The surface of cytochrome c553 that this nanobody covers is made of short stretches of helix and the loops beside them, and it mixes nonpolar side chains with polar and charged ones. The protein comes from Pseudomonadota. All structures and binding effects described here come from computation rather than measurement.

Target sequence: MNTLRIASLAAAGLMTAPFAAAQDSAAGESVYQSVCKNCHGPTAKGMASFPKLIGQGPEYLSERLTAYRAKQPVGPNSALMYPIAGKLSDADIENVVAYITTELE

Starting nanobody: EVQLAESGGGLVEPGGSLRLSCAASGRTDSIYAVGWGRQAPGKQRELVATIFSNGTKKYVDSVKGRFTISRDNAKNTVYLQMNSLKPEDTAVYYCNALYFASRLKLEDSWGQGTQVTVSS

Backbone model:
Amino acid sequence: MNTLRIASLAAAGLMTAPFAAAQDSAAGESVYQSVCKNCHGPTAKGMASFPKLIGQGPEYLSERLTAYRAKQPVGPNSALMYPIAGKLSDADIENVVAYITTELE
Amino acid sequence: EVQLAESGGGLVEPGGSLRLSCAASGRTDSIYAVGWGRQAPGKQRELVATIFSNGTKKYVDSVKGRFTISRDNAKNTVYLQMNSLKPEDTAVYYCNALYFASRLKLEDSWGQGTQVTVSS
Repeated sequence: MNTLRIASLAAAGLMTAPFAAAQDSAAGESVYQSVCKNCHGPTAKGMASFPKLIGQGPEYLSERLTAYRAKQPVGPNSALMYPIAGKLSDADIENVVAYITTELE
Repeated sequence: EVQLAESGGGLVEPGGSLRLSCAASGRTDSIYAVGWGRQAPGKQRELVATIFSNGTKKYVDSVKGRFTISRDNAKNTVYLQMNSLKPEDTAVYYCNALYFASRLKLEDSWGQGTQVTVSS
């Protein structure tokens, strides 16, 4: 009995379903306006001692937010970001990075 | 919510000193940062000194070495010691608190302001 053949290239085809759920830039705007703008500015251009975020690129921003959420020091003043980043889900990070890199740049 | 009350402003000669106080009340356990902004006549308000909940202090360049921010947690009070005052420091000084209004929302609160005048 060789039911294994039904393994089923059809099933494999279905596994190409849309894995890349769209980043939600509008949800990212909500996160940014709620917890980011007070230090980084309303358009992410930075303020005084707080760095600009525009022009940094999505991989850089995602890696930094992920590191801060893990309380990893990756530069001066990293510890200021720990209470903020610690509240962000993976989706929050993806969405806010999309907002910064598409809507603010 | 967080309420702020400033005190300690006044008239002082150039080179003099003043200490401003900011007493916080309400949801003081939600405070992320407390700072001082100032607004001179005809200018925009600028934040000049901040102390964060982890104790980190930040200043703008124009006041570094002259102004010191500090905190007394038992009194929920933040101080700004202003030394070597110059006429360009003349402004209304406002206390500011940045606090978590909810888990993922920062809001700020501003006090009523206290006048600092540096003039001979």

Residues are numbered sequentially along each chain, without an antibody numbering scheme. At the start, the binder's Tyr32 in CDR1 and Phe52 and Thr56 in CDR2 gather around the target's Leu80, while CDR3 lies against the target's Ser34, Val35, Asn38, Ile84, Lys87 and Leu88. Each mutant is made from the best design so far and compared with it.

The first mutant is F52L/N54D/K105S. In CDR2, Phe52 packs against the target's Phe50 and Leu80, and Asn54 grazes Ala79 and Leu80; in CDR3, Lys105 only brushes the target's Ser34 and Val35. Against the target, these mutations make for a much worse predicted binder. No reliable bound arrangement emerges, so the loss cannot be assigned to any one change, and the starting design stays.

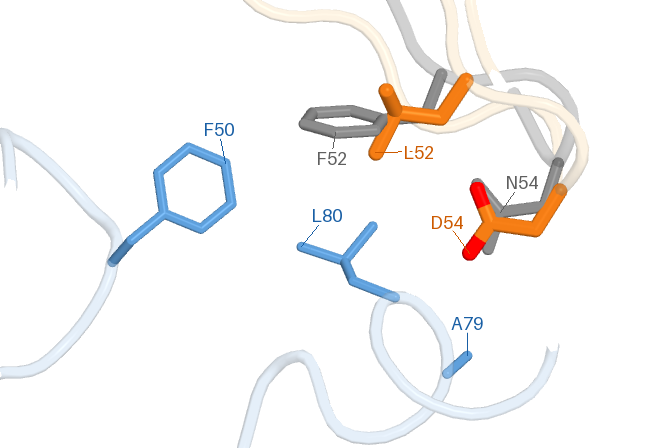
F52L and N54D near the target's Phe50, Ala79 and Leu80, with old side chains in gray, new ones in orange and target residues in blue. Dashes in these pictures mark polar contacts in a single prediction; the description keeps to bonds found in a majority of the models.

R103Y replaces a CDR3 arginine that has only glancing contact with the target's Lys87. Predicted affinity improves, and the mutation is carried forward. Tyr103 packs against Lys87 and hydrogen-bonds to it through its own backbone, although the binder's Lys58 stops packing on the target's Ser49. The ring probably suits the lysine's long hydrocarbon stem, and it also removes a positive charge from beside another.

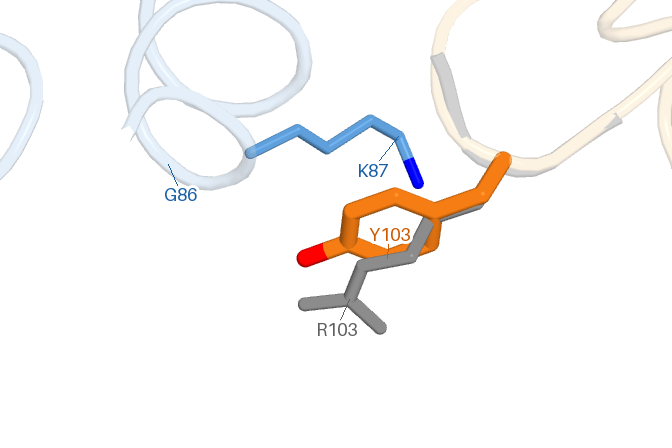
R103Y beside the target's Gly86 and Lys87.

N54D/K58L/L106Q alters two light CDR2 contacts: Asn54, and Lys58 near the target's Ser49, Asn77 and Leu80. It also replaces Leu106 in CDR3, which packs against the target's Val35 and Ile84 and shares a backbone-to-backbone hydrogen bond with Ser34. Introducing the three is expected to lower binding sharply. The mutant has no dependable pose and is dropped. Leu106 has the most contact to lose, but this comparison cannot single it out.

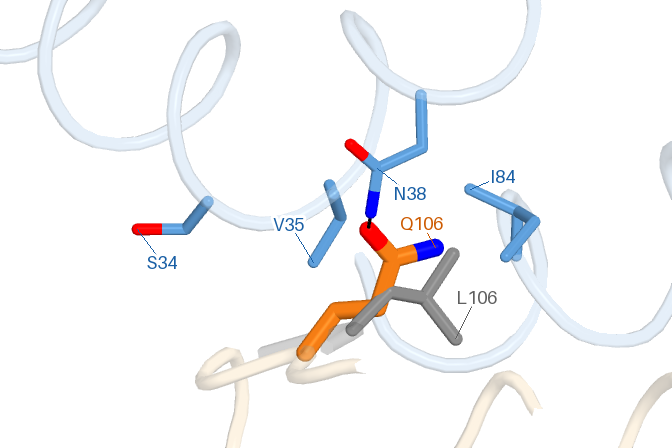
L106Q among the target's Ser34, Val35, Asn38 and Ile84.

F52L alone exchanges the ring that rests on the target's Phe50 and Leu80 for a smaller, branched side chain. The result is a worse predicted binder, and Phe52 stays. Leu52 keeps Leu80 but no longer reaches Phe50, and the return of Lys58 to the target's Ser49 does not compensate. In this arrangement, the aromatic ring seems to bridge two nonpolar residues that leucine cannot span.

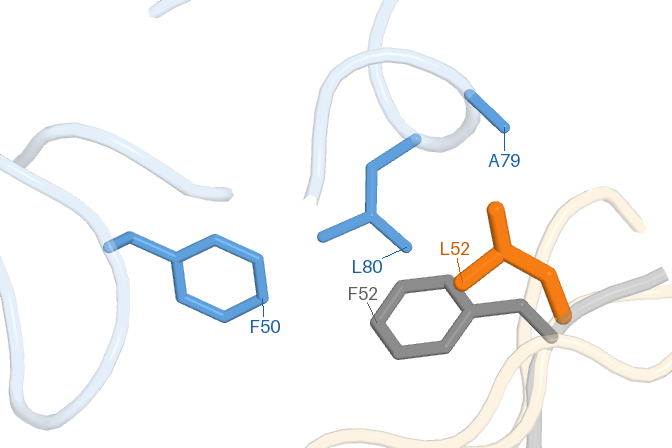
F52L with the target's Phe50, Ala79 and Leu80.

L106Q alone puts a polar amide in place of the leucine lying on the target's Val35 and Ile84. Computed affinity is greatly reduced, no convincing complex forms, and the mutation is set aside. With the rest of the binder as it stands, the leucine's nonpolar packing may be needed to seat CDR3.

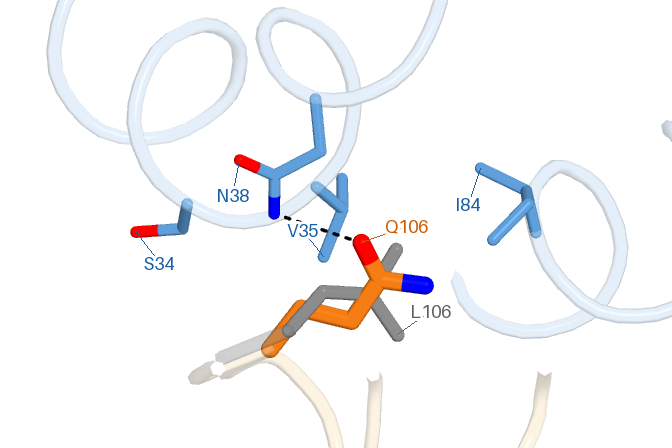
L106Q facing the target's Ser34, Val35, Asn38 and Ile84.

D108S removes a CDR3 negative charge that barely reaches the target's Asn38. It is predicted to leave binding essentially intact, and it is not adopted. Ser108 is just as marginal a contact. The binder's Leu106 gains a backbone hydrogen bond to Asn38 but loses the target's Ile84, and Lys58 returns to Ser49. The aspartate's charge appears to contribute little.

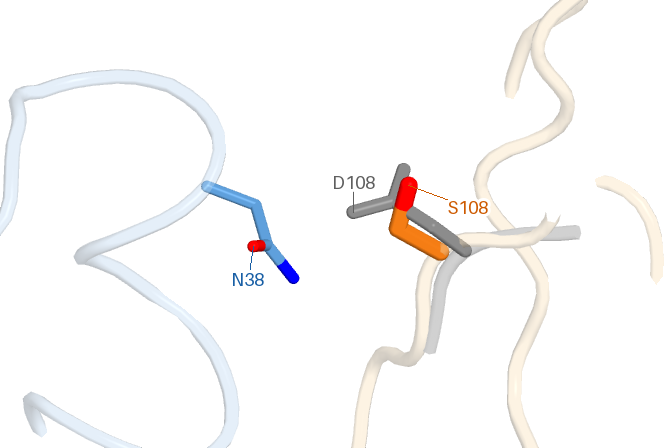
D108S next to the target's Asn38.

N54L/T56F/L104E changes the lightly engaged Asn54, the Thr56 that packs on the target's Leu80, and Leu104 in CDR3, which sits against the target's Val35, Lys87 and Leu88. Together they make for a far worse modelled binder, with no trustworthy pose, and none is kept. A carboxylate beside valine and leucine could be costly even with a lysine nearby, though the CDR2 changes may also be responsible.

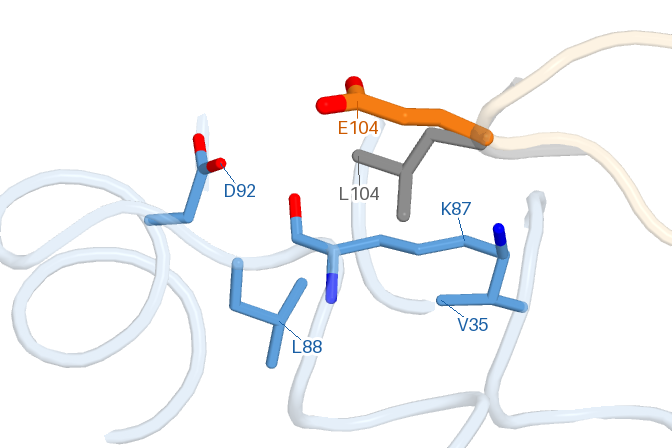
L104E near the target's Val35, Lys87, Leu88 and Asp92.

L106W brings the largest side chain to the position where leucine meets the target's Val35 and Ile84. Predicted affinity falls steeply, and Leu106 remains. With no reliable complex to inspect, crowding is only a plausible explanation. Glutamine and tryptophan both fare badly in this background, suggesting that shape matters here as well as polarity.

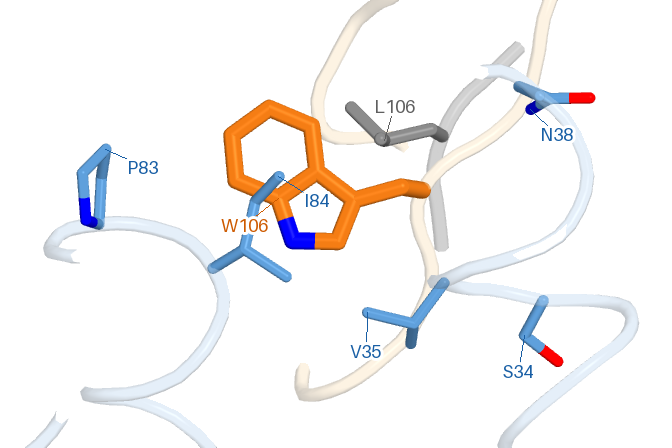
L106W with the target's Ser34, Val35, Asn38, Pro83 and Ile84.

N54Y enlarges the CDR2 residue that skims the target's Ala79 and Leu80. Introducing it is predicted to lower binding, so Asn54 is retained. Yet Tyr54 hydrogen-bonds to the target's Lys71 and packs on Ala79, Tyr82 and Pro83. These contacts do not explain the loss, and they show that a larger interface need not be a better one.

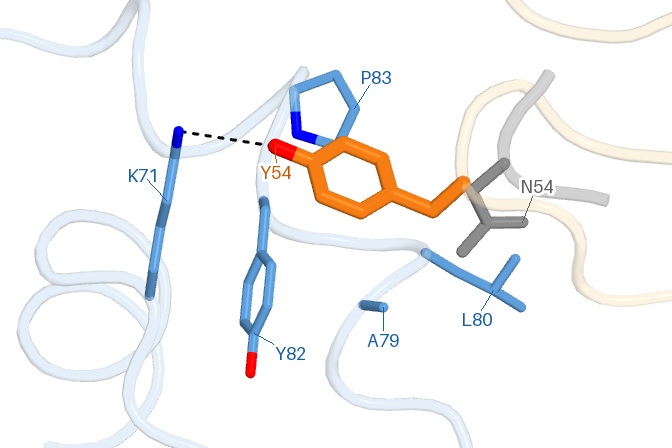
N54Y beside the target's Lys71, Ala79, Leu80, Tyr82 and Pro83.

F52L/L106Q/D108L replaces the ring on the target's Phe50 and Leu80, the leucine on Val35 and Ile84, and the aspartate at the edge of Asn38. The combination makes for a better predicted binder, and all three mutations are carried forward.

The binder shifts on the target. Leu52 now packs on Ala79 and Leu108 on Asn38, while Gln106 preserves the contacts with Ser34, Val35 and Ile84 and adds a backbone hydrogen bond to Asn38. The framework residue Leu47 arrives on the target's Ser49 and Phe50, bonding to the serine through its backbone. In exchange, the binder's Tyr32 gives up Ile84 and its hydrogen bond to the Leu80 backbone, and Thr56 leaves Leu80. Two mutations that are unfavorable singly are thus accommodated, probably by the new pose. D108L is never tested alone, so the gain belongs to the set.

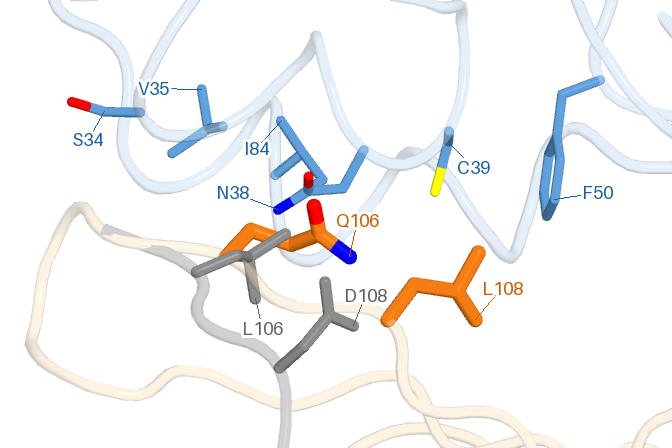
L106Q and D108L with the target's Ser34, Val35, Asn38, Cys39, Phe50 and Ile84.

Y103R/K105N/Q106P changes three CDR3 residues: Tyr103 on the target's Lys87, Lys105 at the fringe of Ser34 and Val35, and Gln106, whose backbone bonds to Ser34 and Asn38. Computed affinity is greatly reduced, no pose is well defined, and the mutant is discarded. Proline lacks a backbone NH and could disrupt that bonding, while arginine reverses an earlier gain, but their effects cannot be separated.

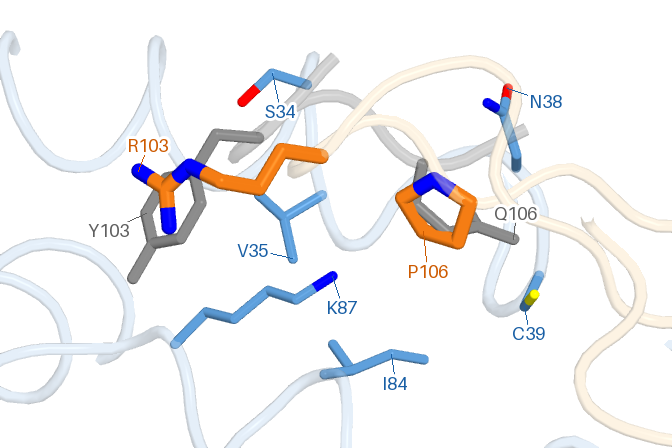
Q106P and Y103R near the target's Ser34, Val35, Asn38, Cys39, Ile84 and Lys87.

L52V shortens the side chain now resting on the target's Ala79. This is expected to lower binding, and Leu52 stays. Val52 still packs on Ala79, joined by the binder's Thr56, and at the target's Asn38 a hydrogen bond from Glu107 is lost as Gln106 gains another. The shorter side chain may fit less well, but these exchanges offer no clear cause.

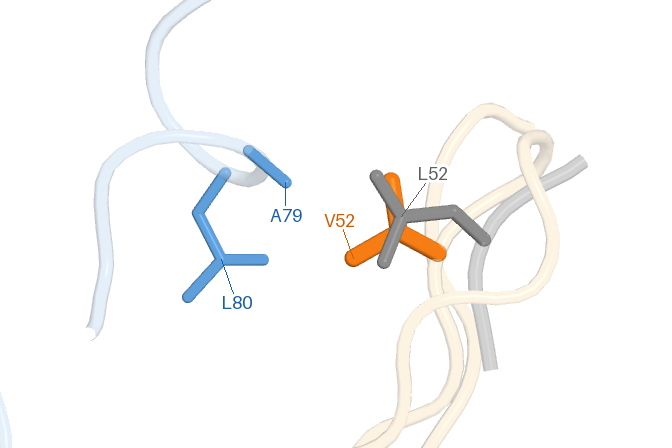
L52V beside the target's Ala79 and Leu80.

F100L removes a CDR3 ring that spans the target's Pro83, Ile84 and Lys87. It makes for a much worse predicted binder and is rejected. Leu100 reaches only Lys87, and the binder's Tyr103 loses its backbone hydrogen bond to that residue. The broad ring probably both covers the helix surface and steadies the neighboring part of the loop.

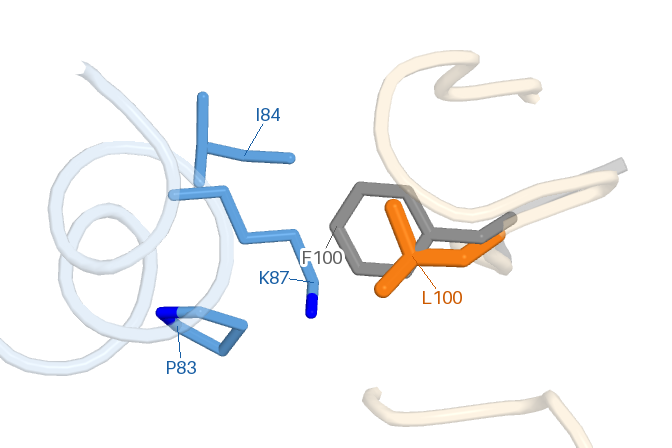
F100L against the target's Pro83, Ile84 and Lys87.

K58L replaces a CDR2 lysine that, in the shifted pose, only grazes the target's Pro76 and Asn77. Predicted affinity improves, and the mutant becomes the best design so far. Leu58 packs on the target's Leu80, so a loosely engaged charge gives way to a nonpolar contact, the likely source of the gain. The same mutation appeared earlier in a poor triple mutant, which shows how little a combination reveals about each member.

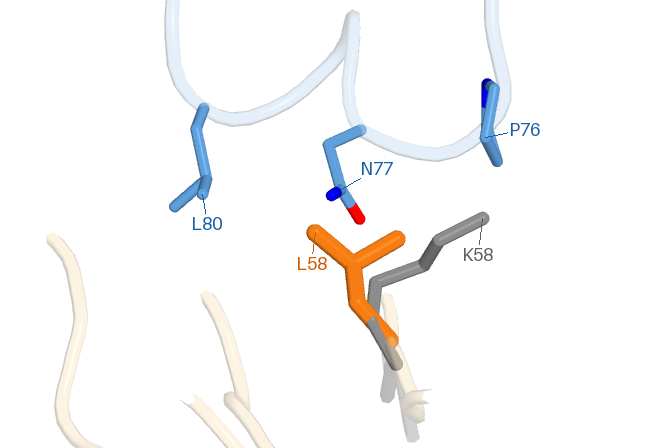
K58L near the target's Pro76, Asn77 and Leu80.

S30G/V34M/L98Y alters two CDR1 residues with no steady target contact, along with Leu98 in CDR3, which lightly touches the target's Cys39 and Leu80. Introducing them leaves modelled binding about the same, and they are not kept. Gly30 and Met34 remain out of contact, whereas Tyr98 packs on the target's Cys39, Phe50 and Leu80, and the binder's Leu108 also reaches Phe50. Either the added packing is worth little or the CDR1 changes offset it.

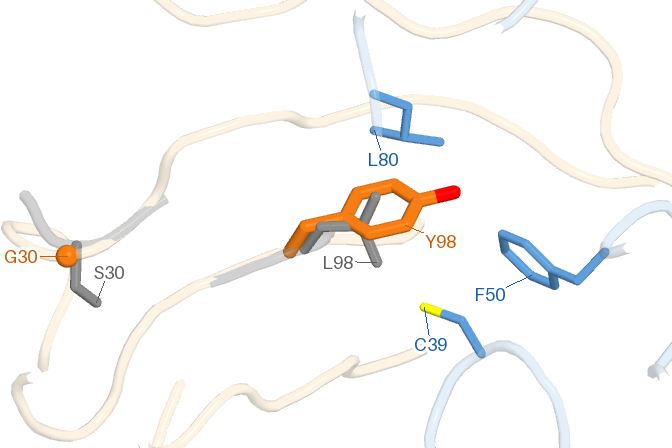
L98Y and S30G, shown with the target's Cys39, Phe50 and Leu80.

L98Y alone isolates the change next to the target's Cys39 and Leu80. It makes for an essentially unchanged predicted binder, so Leu98 stays. Tyr98 again packs on Cys39, Phe50 and Leu80, and there is no sign that the CDR1 changes were masking a benefit. Why the extra contact brings no gain is unclear.

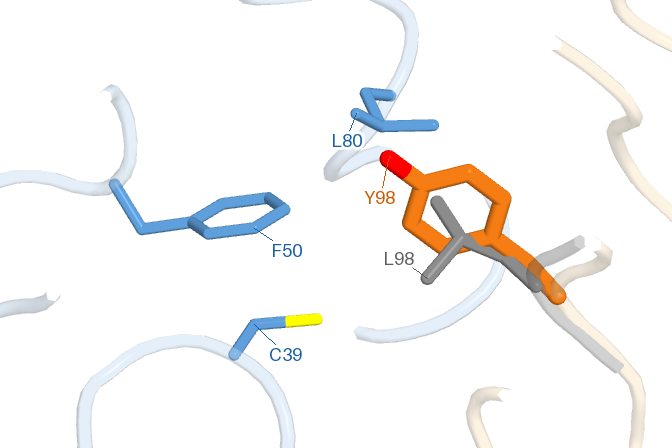
L98Y with the target's Cys39, Phe50 and Leu80.

N54D/L98Y/S102G pairs the same replacement of the lightly touching Leu98 with changes at Asn54 in CDR2 and Ser102 in CDR3, neither now in steady contact. Computed affinity is about unchanged, and the mutant is not adopted. Tyr98 packs as before, while Asp54 and Gly102 stay clear of the target, which probably explains why they are tolerated.

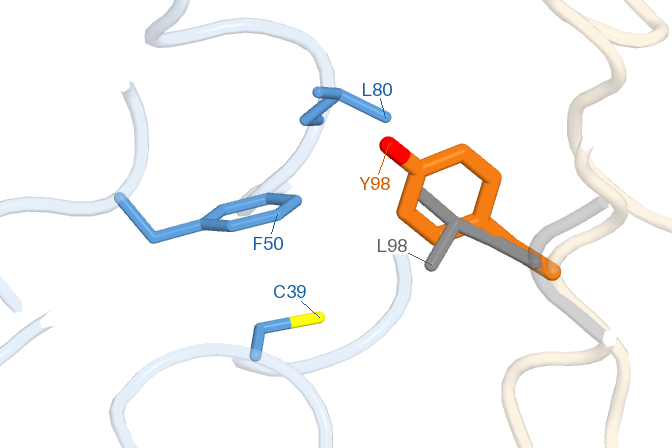
L98Y alongside the target's Cys39, Phe50 and Leu80.

The best design overall carries F52L/K58L/R103Y/L106Q/D108L. It is predicted to bind far better than the starting nanobody, and its interface is modelled with confidence.

Final nanobody: EVQLAESGGGLVEPGGSLRLSCAASGRTDSIYAVGWGRQAPGKQRELVATILSNGTKLYVDSVKGRFTISRDNAKNTVYLQMNSLKPEDTAVYYCNALYFASYLKQELSWGQGTQVTVSS

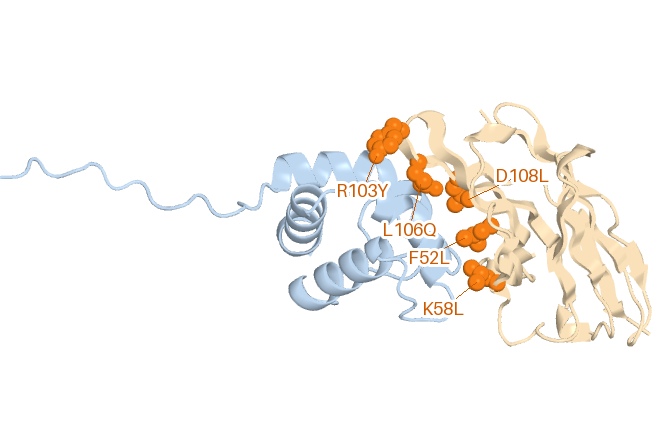
The final complex, with the target in pale blue, the binder in pale orange and side chains that differ from the start as orange spheres.

The predictions favor a binder whose CDR3 covers the target's helices with aromatic and aliphatic side chains. Position 100 needs a broad ring such as phenylalanine across the target's Pro83, Ile84 and Lys87, and position 103 does better with tyrosine than arginine against Lys87. Leu104 lies on the target's Val35 and Lys87. Gln106 packs on Val35 and Ile84 and bonds through its backbone to Ser34 and Asn38, while the binder's Glu107 and Leu108 also engage Asn38. Elsewhere, the favored pose sets the binder's Leu52 and Leu58 on the target's Ala79 and Leu80 patch, Tyr32 on Pro83, and the framework's Leu47 on Ser49 and Phe50.

The predictions argue against trimming position 100 to leucine or 52 to valine, and against tryptophan at 106 or tyrosine at 54, both tested in the earlier pose. Glutamate at 104 and proline at 106 are suspect, although each appears only in combination. Extra bulk at 98 brings no computed benefit. Leu52 and Gln106 are favored only together with Leu108, so these three are best treated as a unit.